Minibinder variants against bacterial 6-carboxy-5,6,7,8-tetrahydropterin synthase

Target, 6-carboxy-5,6,7,8-tetrahydropterin synthase: MASAPPRTRELEGDGRGSGVPVVEVTRTYQFSAAHRLHNPRFSPDENARLYGRCNNPSGHGHTYRLEVTIRGPVSPDTGRVEDAQHLDVLVHDRIVTRFDRASLDDLIAPTDGPTSTTEVVAGLVWRLLDGAMPAGRLHRLRLEETPNNFFELERDSVGR

Starting minibinder, 77 residues: RLLLIPLPDGRRANVEIGDDFELRPAPGSDADAKATLVEQDGDIVTLRIEWTGPSLRLRFRARPAPPTAIVRIESLN

A model of the two together, with the target as the first chain:
């Protein structure tokens, strides 16, 4: 799975004015997967109303675009918060190899949600990556099923 | 639009987004989480989800396209 070049921006506000800067690094990935949107707790009429054409029993596939953003201090040894190769290896191992050419309906657990909507899949990806990184390192995730159907999750350090 | 938000502690913060972007609690919601609309750019919305852990931001297209889009949001704590 090829990934796009990294996007990096330097952020101020790590609380250490003269110390190591905090930056964000964003990498982009793709995988192709199939799903059917269907909740067995709903009647057939309710499933059809809620999911429309995506409730089709034959299922359908998408090429998903995944953006992963990590955030942290710059390493004095490398000049980077995390080597793009290390992030790429992690995302490839935990997400792309499992999801590419798979049925998403087989990958979601009941606690992820009842059906493989974009937000349920995004939440699953977040859980898998966040559990494999230092606390707080995963900052933002954007999953795009189509240009018009996407879901983005971000840690909010500003609010209450 | 219906958001089904499982929180990390097993509770839920389900919310319904109306056509006017009014937020209401939705069935299955547990007590202590709030969703607040913090930005709207056309039909793209950003919600803040507040609960007893650190808050998070969720950004997505809320305008109904085909009625196939049910948004379920995982809280990130």

The site centred on the target strand running from F150 to R155. Strand 6 of the starting binder paired with it, through backbone hydrogen bonds from binder S55, R57 and R59 to target D156, E154 and E152. Binder L58, F60, V71 and I73 gathered around target F151, while binder R48 and R57 formed salt bridges with target D156. All structures and effects on binding described here came from computation, not experiment. Each variant was made from the best design at that point, called the parent.

Variant 1. L56K/R61Y/T68Y/V71K appeared highly detrimental to predicted binding. In the parent, binder V71 on strand 7 lay against target E119 and F151, and binder R61 hydrogen-bonded to the backbone of target N148. Binder L56 and T68 only grazed the target. The variant could not be placed reliably, so its contacts were unknown. A charged lysine beside an aromatic ring may have been costly, but the four mutations could not be separated.

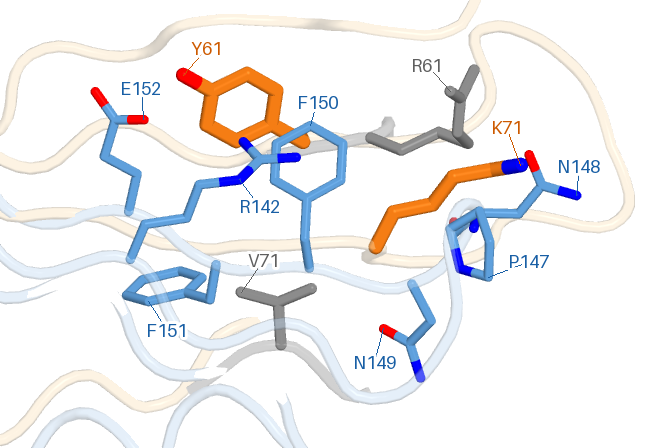
R61Y and V71K laid onto the parent's pose near target N148, F150 and F151, with old side chains in gray, new ones in orange and target residues in blue. Throughout, dashed lines are the polar contacts of just the one model drawn; the description keeps to bonds found in a majority of the models.

Variant 2. When F60H/L76Y was introduced, the modelled complex was much weaker. Binder F60 on strand 6 had rested on target F151, and binder L76, in the C-terminal loop, on target W126 and L153. No dependable pose emerged afterwards. Both mutations put polar groups into hydrophobic contacts, a plausible cause of the loss.

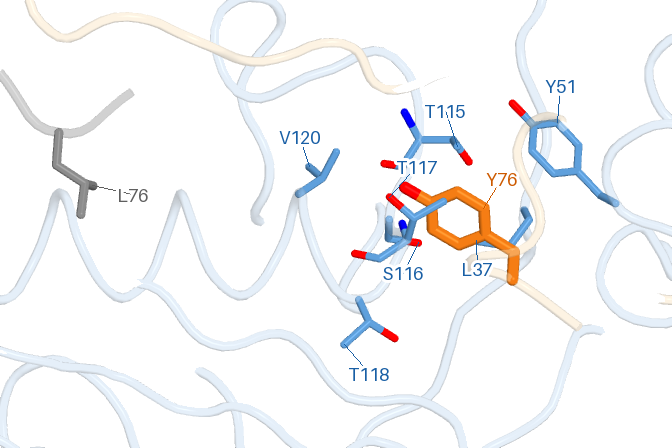
L76Y laid onto the parent's pose, with target L37, Y51 and T115 to T118 among the residues drawn.

Variant 3. For I44V/R48P/V71I/I73M, binding was expected to be weaker than the parent's. On binder strand 5, I44 had touched target F150 and R48 had paired with target D156, while binder V71 and I73 met target F151. The variant's placement was uncertain. Proline cannot make that salt bridge and tends to disturb strands, so R48P was a suspect, though it was not tested alone.

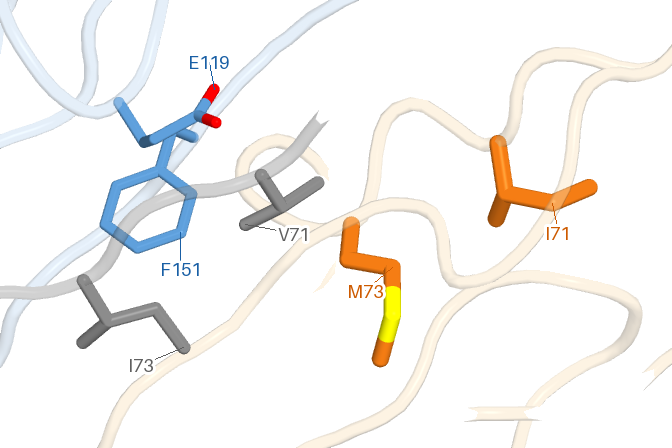
V71I and I73M laid onto the parent's pose, beside target E119 and F151.

Variant 4. T52G versus the parent: the variant was predicted to bind tighter, and it became the new parent. Neither residue at this binder loop position held a lasting contact with the target, but the pose shifted. Binder L3, L4 and P6 came against target E119, P114 and G123, respectively, while binder V71 left target E119 and binder L76 left target W126 and L153. The benefit was presumably indirect, perhaps from the wider range of backbone angles open to glycine.

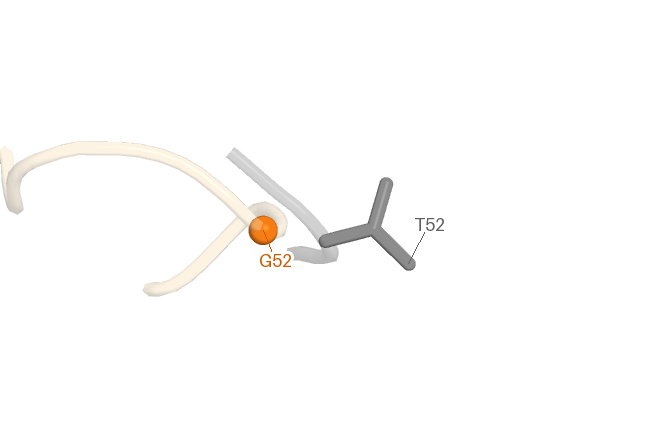
T52G, with no target residue near enough to be drawn.

Variant 5. For F60V, computed binding to the target deteriorated sharply. The ring of binder F60 had packed against target F151, and with valine there was no reliable pose. Valine is hydrophobic and suits strands, so this single mutation suggested that the position also needed the reach or flat face of phenylalanine.

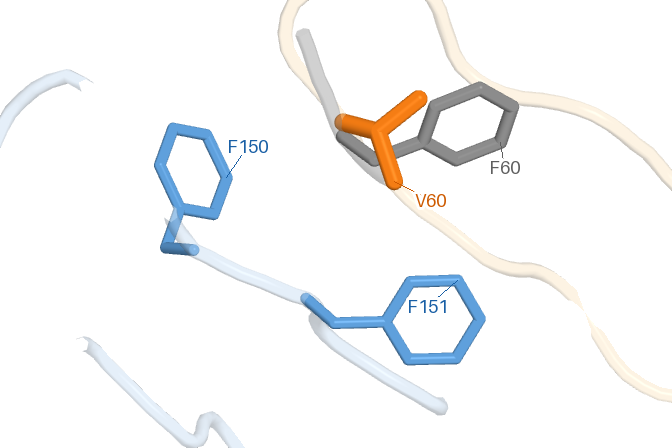
F60V beside target F150 and F151.

Variant 6. L4H/P54Q/F60Y/R61L appeared detrimental to binding in the model. Binder L4 had contacted target P114, binder F60 target F151, and binder R61 target N148, whereas binder P54 had no stable partner. The new contacts could not be established. Leucine cannot supply arginine's side-chain hydrogen bond, and tyrosine adds a hydroxyl to a nonpolar contact, so either might have contributed.

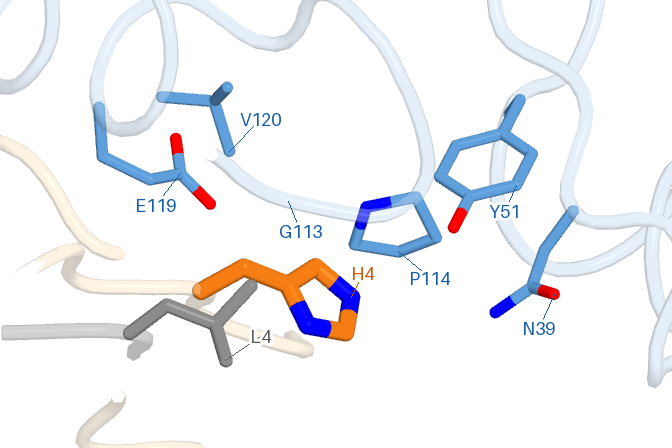
L4H with target G113, P114 and E119 among the residues drawn.

Variant 7. When L58P was introduced, the predicted complex was essentially no different, and the parent was kept. Like leucine, proline at this position in binder strand 6 touched target F151 and L153. Proline usually suits strands poorly, but its nonpolar ring apparently preserved enough of the packing here.

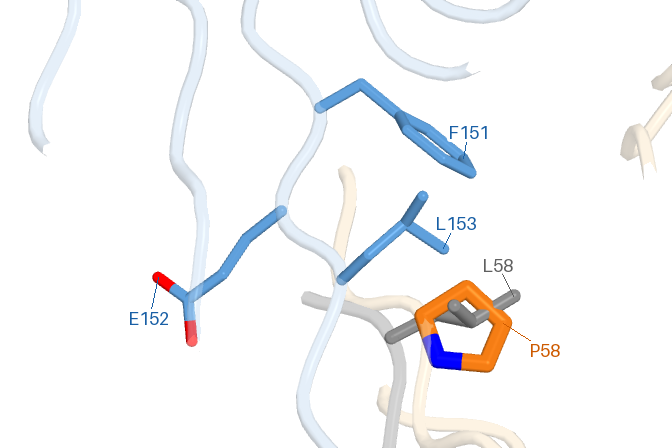
L58P beside target F151, E152 and L153.

Variant 8. For L4M/F60Y/A69G/I70V, expected binding was weaker than the parent's. Binder M4 still met target P114 and binder Y60 still met target F151, but the pose shifted, and binder V70 lacked the contact that I70 had made with target Y51. Binder position 69 had no lasting contact before or after. Trimming adjacent side chains on strand 7 may have loosened the fit, although the other mutations could also have been responsible.

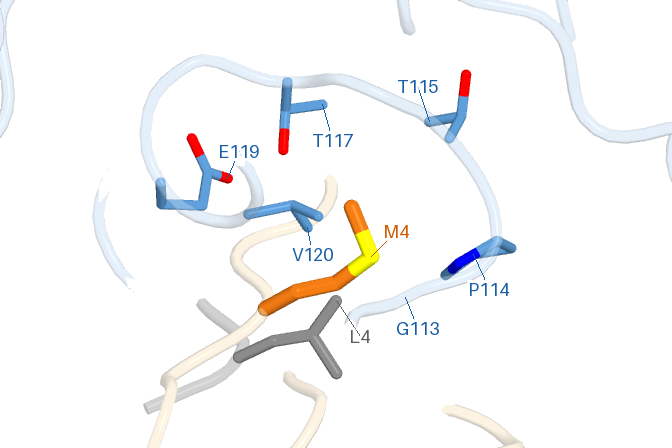
L4M near target G113, P114, T115 and E119.

Variant 9. L3F/L56Q/R57S versus the parent: the variant was predicted to bind far more weakly. Binder L3 had leaned on target E119, binder L56 had brushed target E154 to D156, and binder R57 had shared a backbone hydrogen bond with target E154. No trustworthy pose was found. Serine can in principle make the same backbone bond, so the old contacts did not identify a cause.

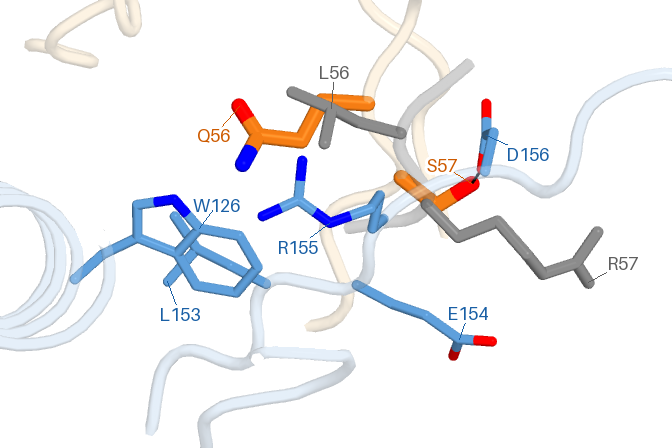
R57S and L56Q beside target W126 and L153 to D156.

Variant 10. For G53K/A69L, modelled binding improved, and both mutations were carried forward. Binder A69 on strand 7 had made no lasting contact, whereas leucine reached target E119 and F151. Loop position 53 stayed out of contact. As the pose shifted, binder R1, L3 and L4 gave up contacts, binder L56 and V71 settled on target R155 and F151, and binder R72 gained a salt bridge to target D112. Fuller hydrophobic cover of target F151 was a likely reason, though A69L was not isolated.

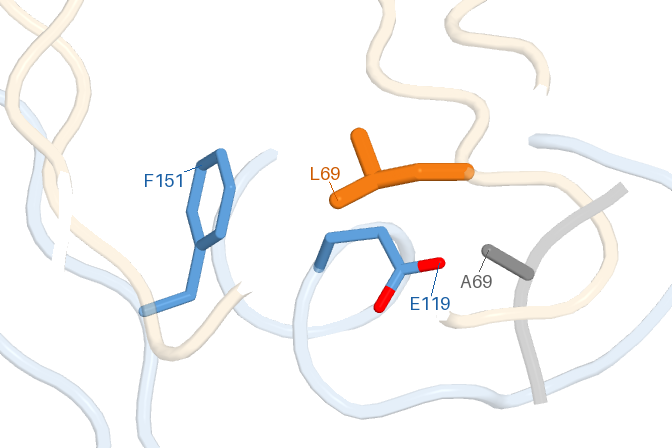
A69L beside target E119 and F151, with the old binder laid onto the new pose.

Variant 11. T68E appeared strongly detrimental to computed binding. Neither threonine nor glutamate at this position on binder strand 7 engaged the target consistently, yet the binder adopted a different pose. The local contacts did not explain the loss.

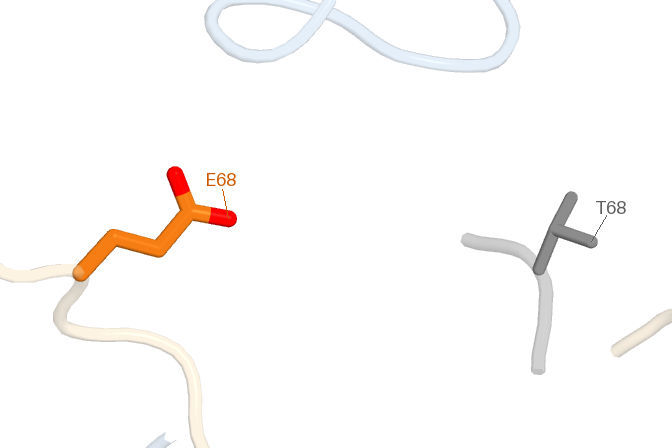
T68E with the old binder laid onto the new pose and no target residue close enough to draw.

Variant 12. When R72G was introduced, the predicted complex was weaker. Binder loop residue R72 had lain against target T111 and R127, with a salt bridge to target D112 and a backbone hydrogen bond to R127. Glycine kept none of these, and the pose changed. Losing them seemingly outweighed any relief from having two arginines close together.

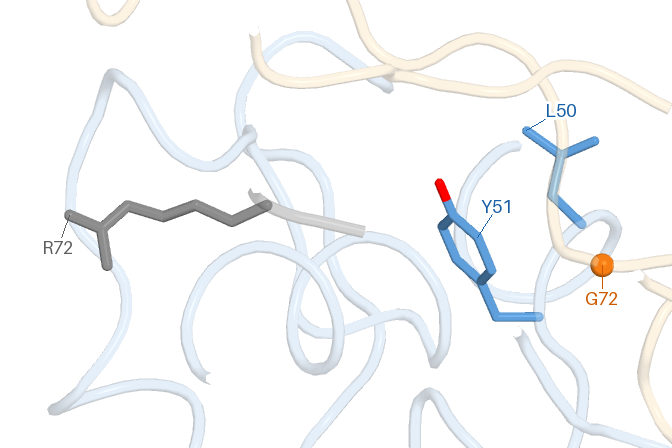
R72G with target L50 and Y51, the old binder laid onto the new pose.

Variant 13. For P66Q/T68E/L69I/E74P, binding was expected to be stronger than the parent's, and this variant took its place. Binder loop residue 74 traded a salt bridge with target R127 for nonpolar packing on target W126 and L153. Binder E68 paired with target R41, binder I69 kept target E119 but not F151, and binder Q66 skimmed target L50. Binder R72 lost its salt bridge, which was evidently dispensable here. Since T68E alone had fared badly, its effect probably depended on the accompanying mutations.

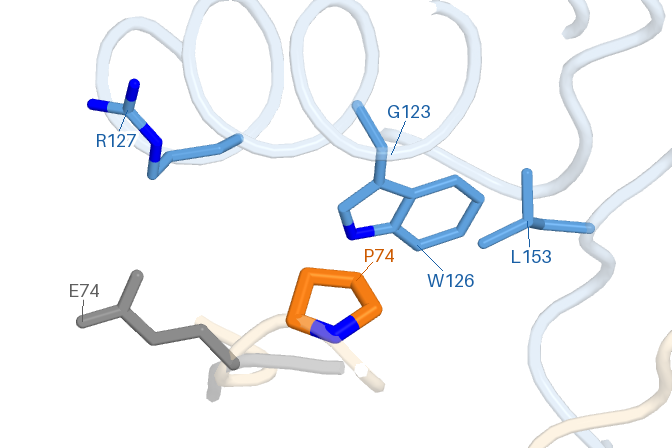
E74P beside target G123, W126, R127 and L153.

Variant 14. L4V versus the parent: the two were predicted to bind about the same, and the mutation was not kept. By now this position on binder strand 1 had no persistent target contact with either side chain, consistent with its tolerance. Elsewhere, binder R57 picked up packing against target D156.

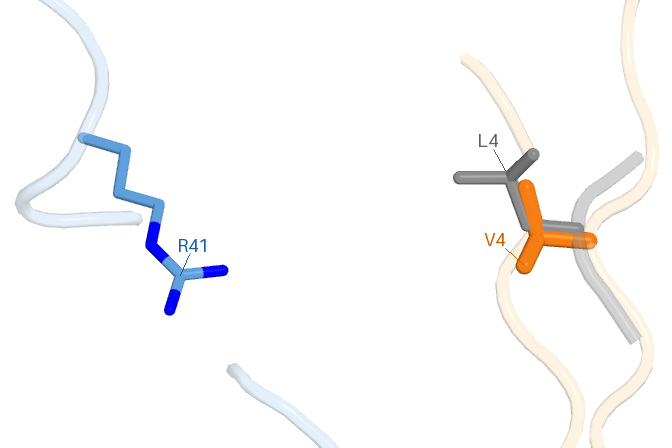
L4V with target R41.

Variant 15. For L58V, predicted binding deteriorated greatly. Binder L58 had spanned target F151 and L153, but valine reached only F151. The pose shifted, separating binder P67 from target L50 and binder E68 from target R41. Proline had kept the L153 contact and been tolerated in an earlier parent, so that contact may have mattered more than side-chain size.

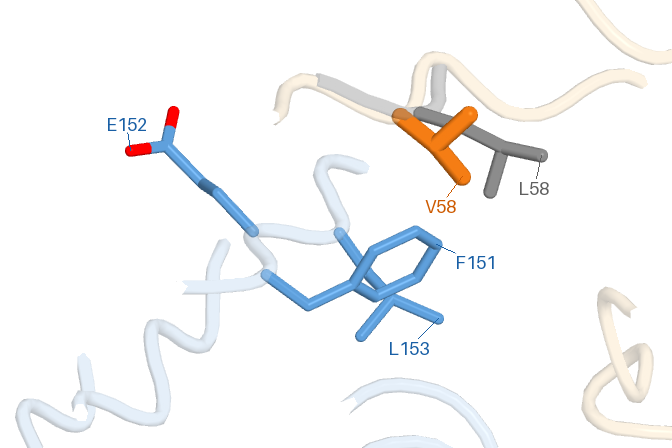
L58V beside target F151, E152 and L153.

Variant 16. L4R/S55A appeared inconsequential for modelled binding, and the parent stayed. Binder S55 had hydrogen-bonded to target D156 and packed against it. Alanine kept the packing and bonded backbone to backbone, suggesting that the hydroxyl was not needed. Binder R4 approached the like-charged target R41 without evident net cost.

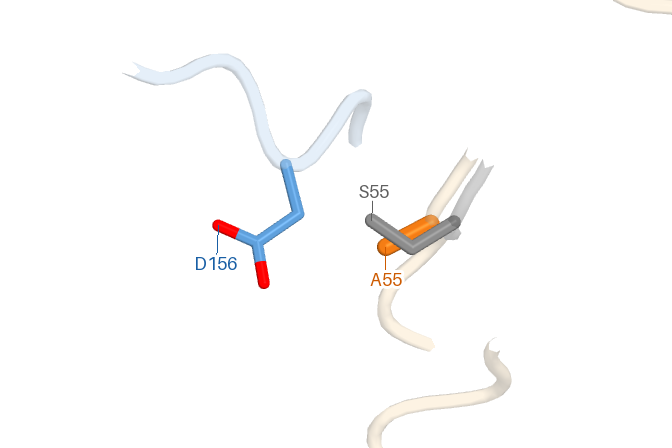
S55A beside target D156.

Variant 17. When R1M/P54N/L69 was reached through the mutations R1M/P54N/I69L, the computed complex was tighter, and the variant became the parent. Binder positions 1 and 54 had no lasting target contact before or after, and the restored L69 lay on target E119 as isoleucine had. Binder R57 gained packing on target D156, while binder L56 left target L153 and binder V71 left target E119. These small changes did not account for the gain.

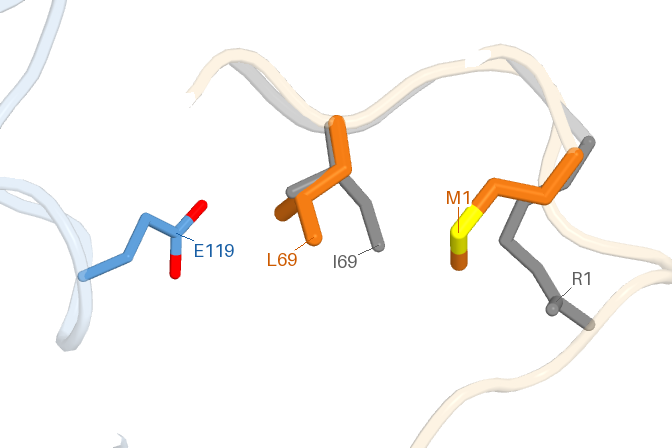
I69L and R1M with target E119.

Variant 18. For L56R/N77H, binding was expected to be weaker than the parent's. Binder L56 had packed against target W126 and E154, whereas arginine lost that packing and sat near the positive target R155. Binder L58 also lost target L153. The terminal H77 reproduced the contacts of binder N77, including those with target D130, M133 and G136, making L56R the likelier cause.

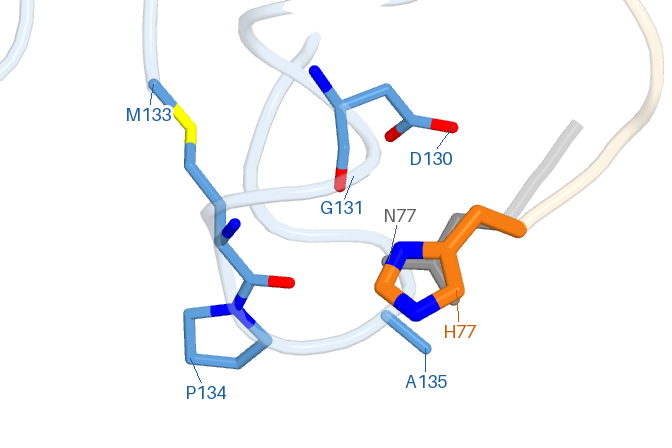
N77H beside target D130, M133, P134 and A135.

Variant 19. F60Y/P67L/L69D versus the parent: the variant was predicted to bind much more weakly. Binder Y60 stayed on target F151, but binder positions 67 and 69 let go of target L50 and E119. The pose shifted, also parting binder E68 from target R41 and binder P74 from target W126. Repulsion between the new aspartate and target E119 was plausible, but it was not tested separately.

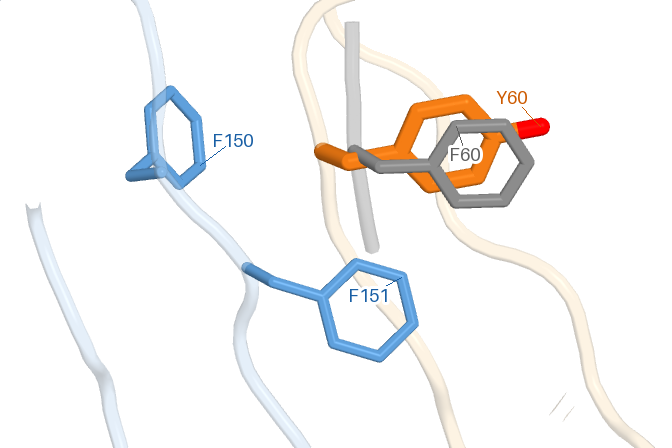
F60Y beside target F150 and F151.

The best design was variant 17, with a confidently modelled interface and far better predicted binding than the start. It carried R1M/T52G/G53K/P54N/P66Q/T68E/A69L/E74P.

Final sequence: MLLLIPLPDGRRANVEIGDDFELRPAPGSDADAKATLVEQDGDIVTLRIEWGKNSLRLRFRARPAQPELIVRIPSLN

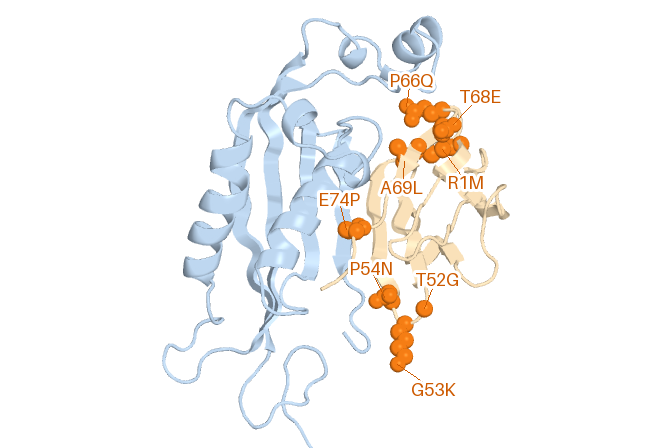
The whole final complex, with the target in pale blue, the binder in pale orange and side chains that differ from the start as orange spheres.

For this target, the predictions favored a binder strand paired through the backbone of R57 and R59 with target E154 and E152, supported by nonpolar packing around target F151. The clearest evidence was for phenylalanine at binder position 60, a side chain at 58 that touched both target F151 and L153, and arginine rather than glycine at binder position 72. Combined mutations gave less direct support for nonpolar residues at binder positions 69 and 71, and at 56, 74 and 76 against target W126. Around this core, the preferred model paired binder R48 and R57 with target D156 and binder E68 with target R41, although that glutamate succeeded only alongside other mutations. Binder N77 anchored the tail near target D130, and binder positions 4 and 55 tolerated change in the later pose. The predictions argued against valine at binder position 58 or 60 and, less certainly, against polar rings at 60 and polar or charged residues at 56, 69 and 71.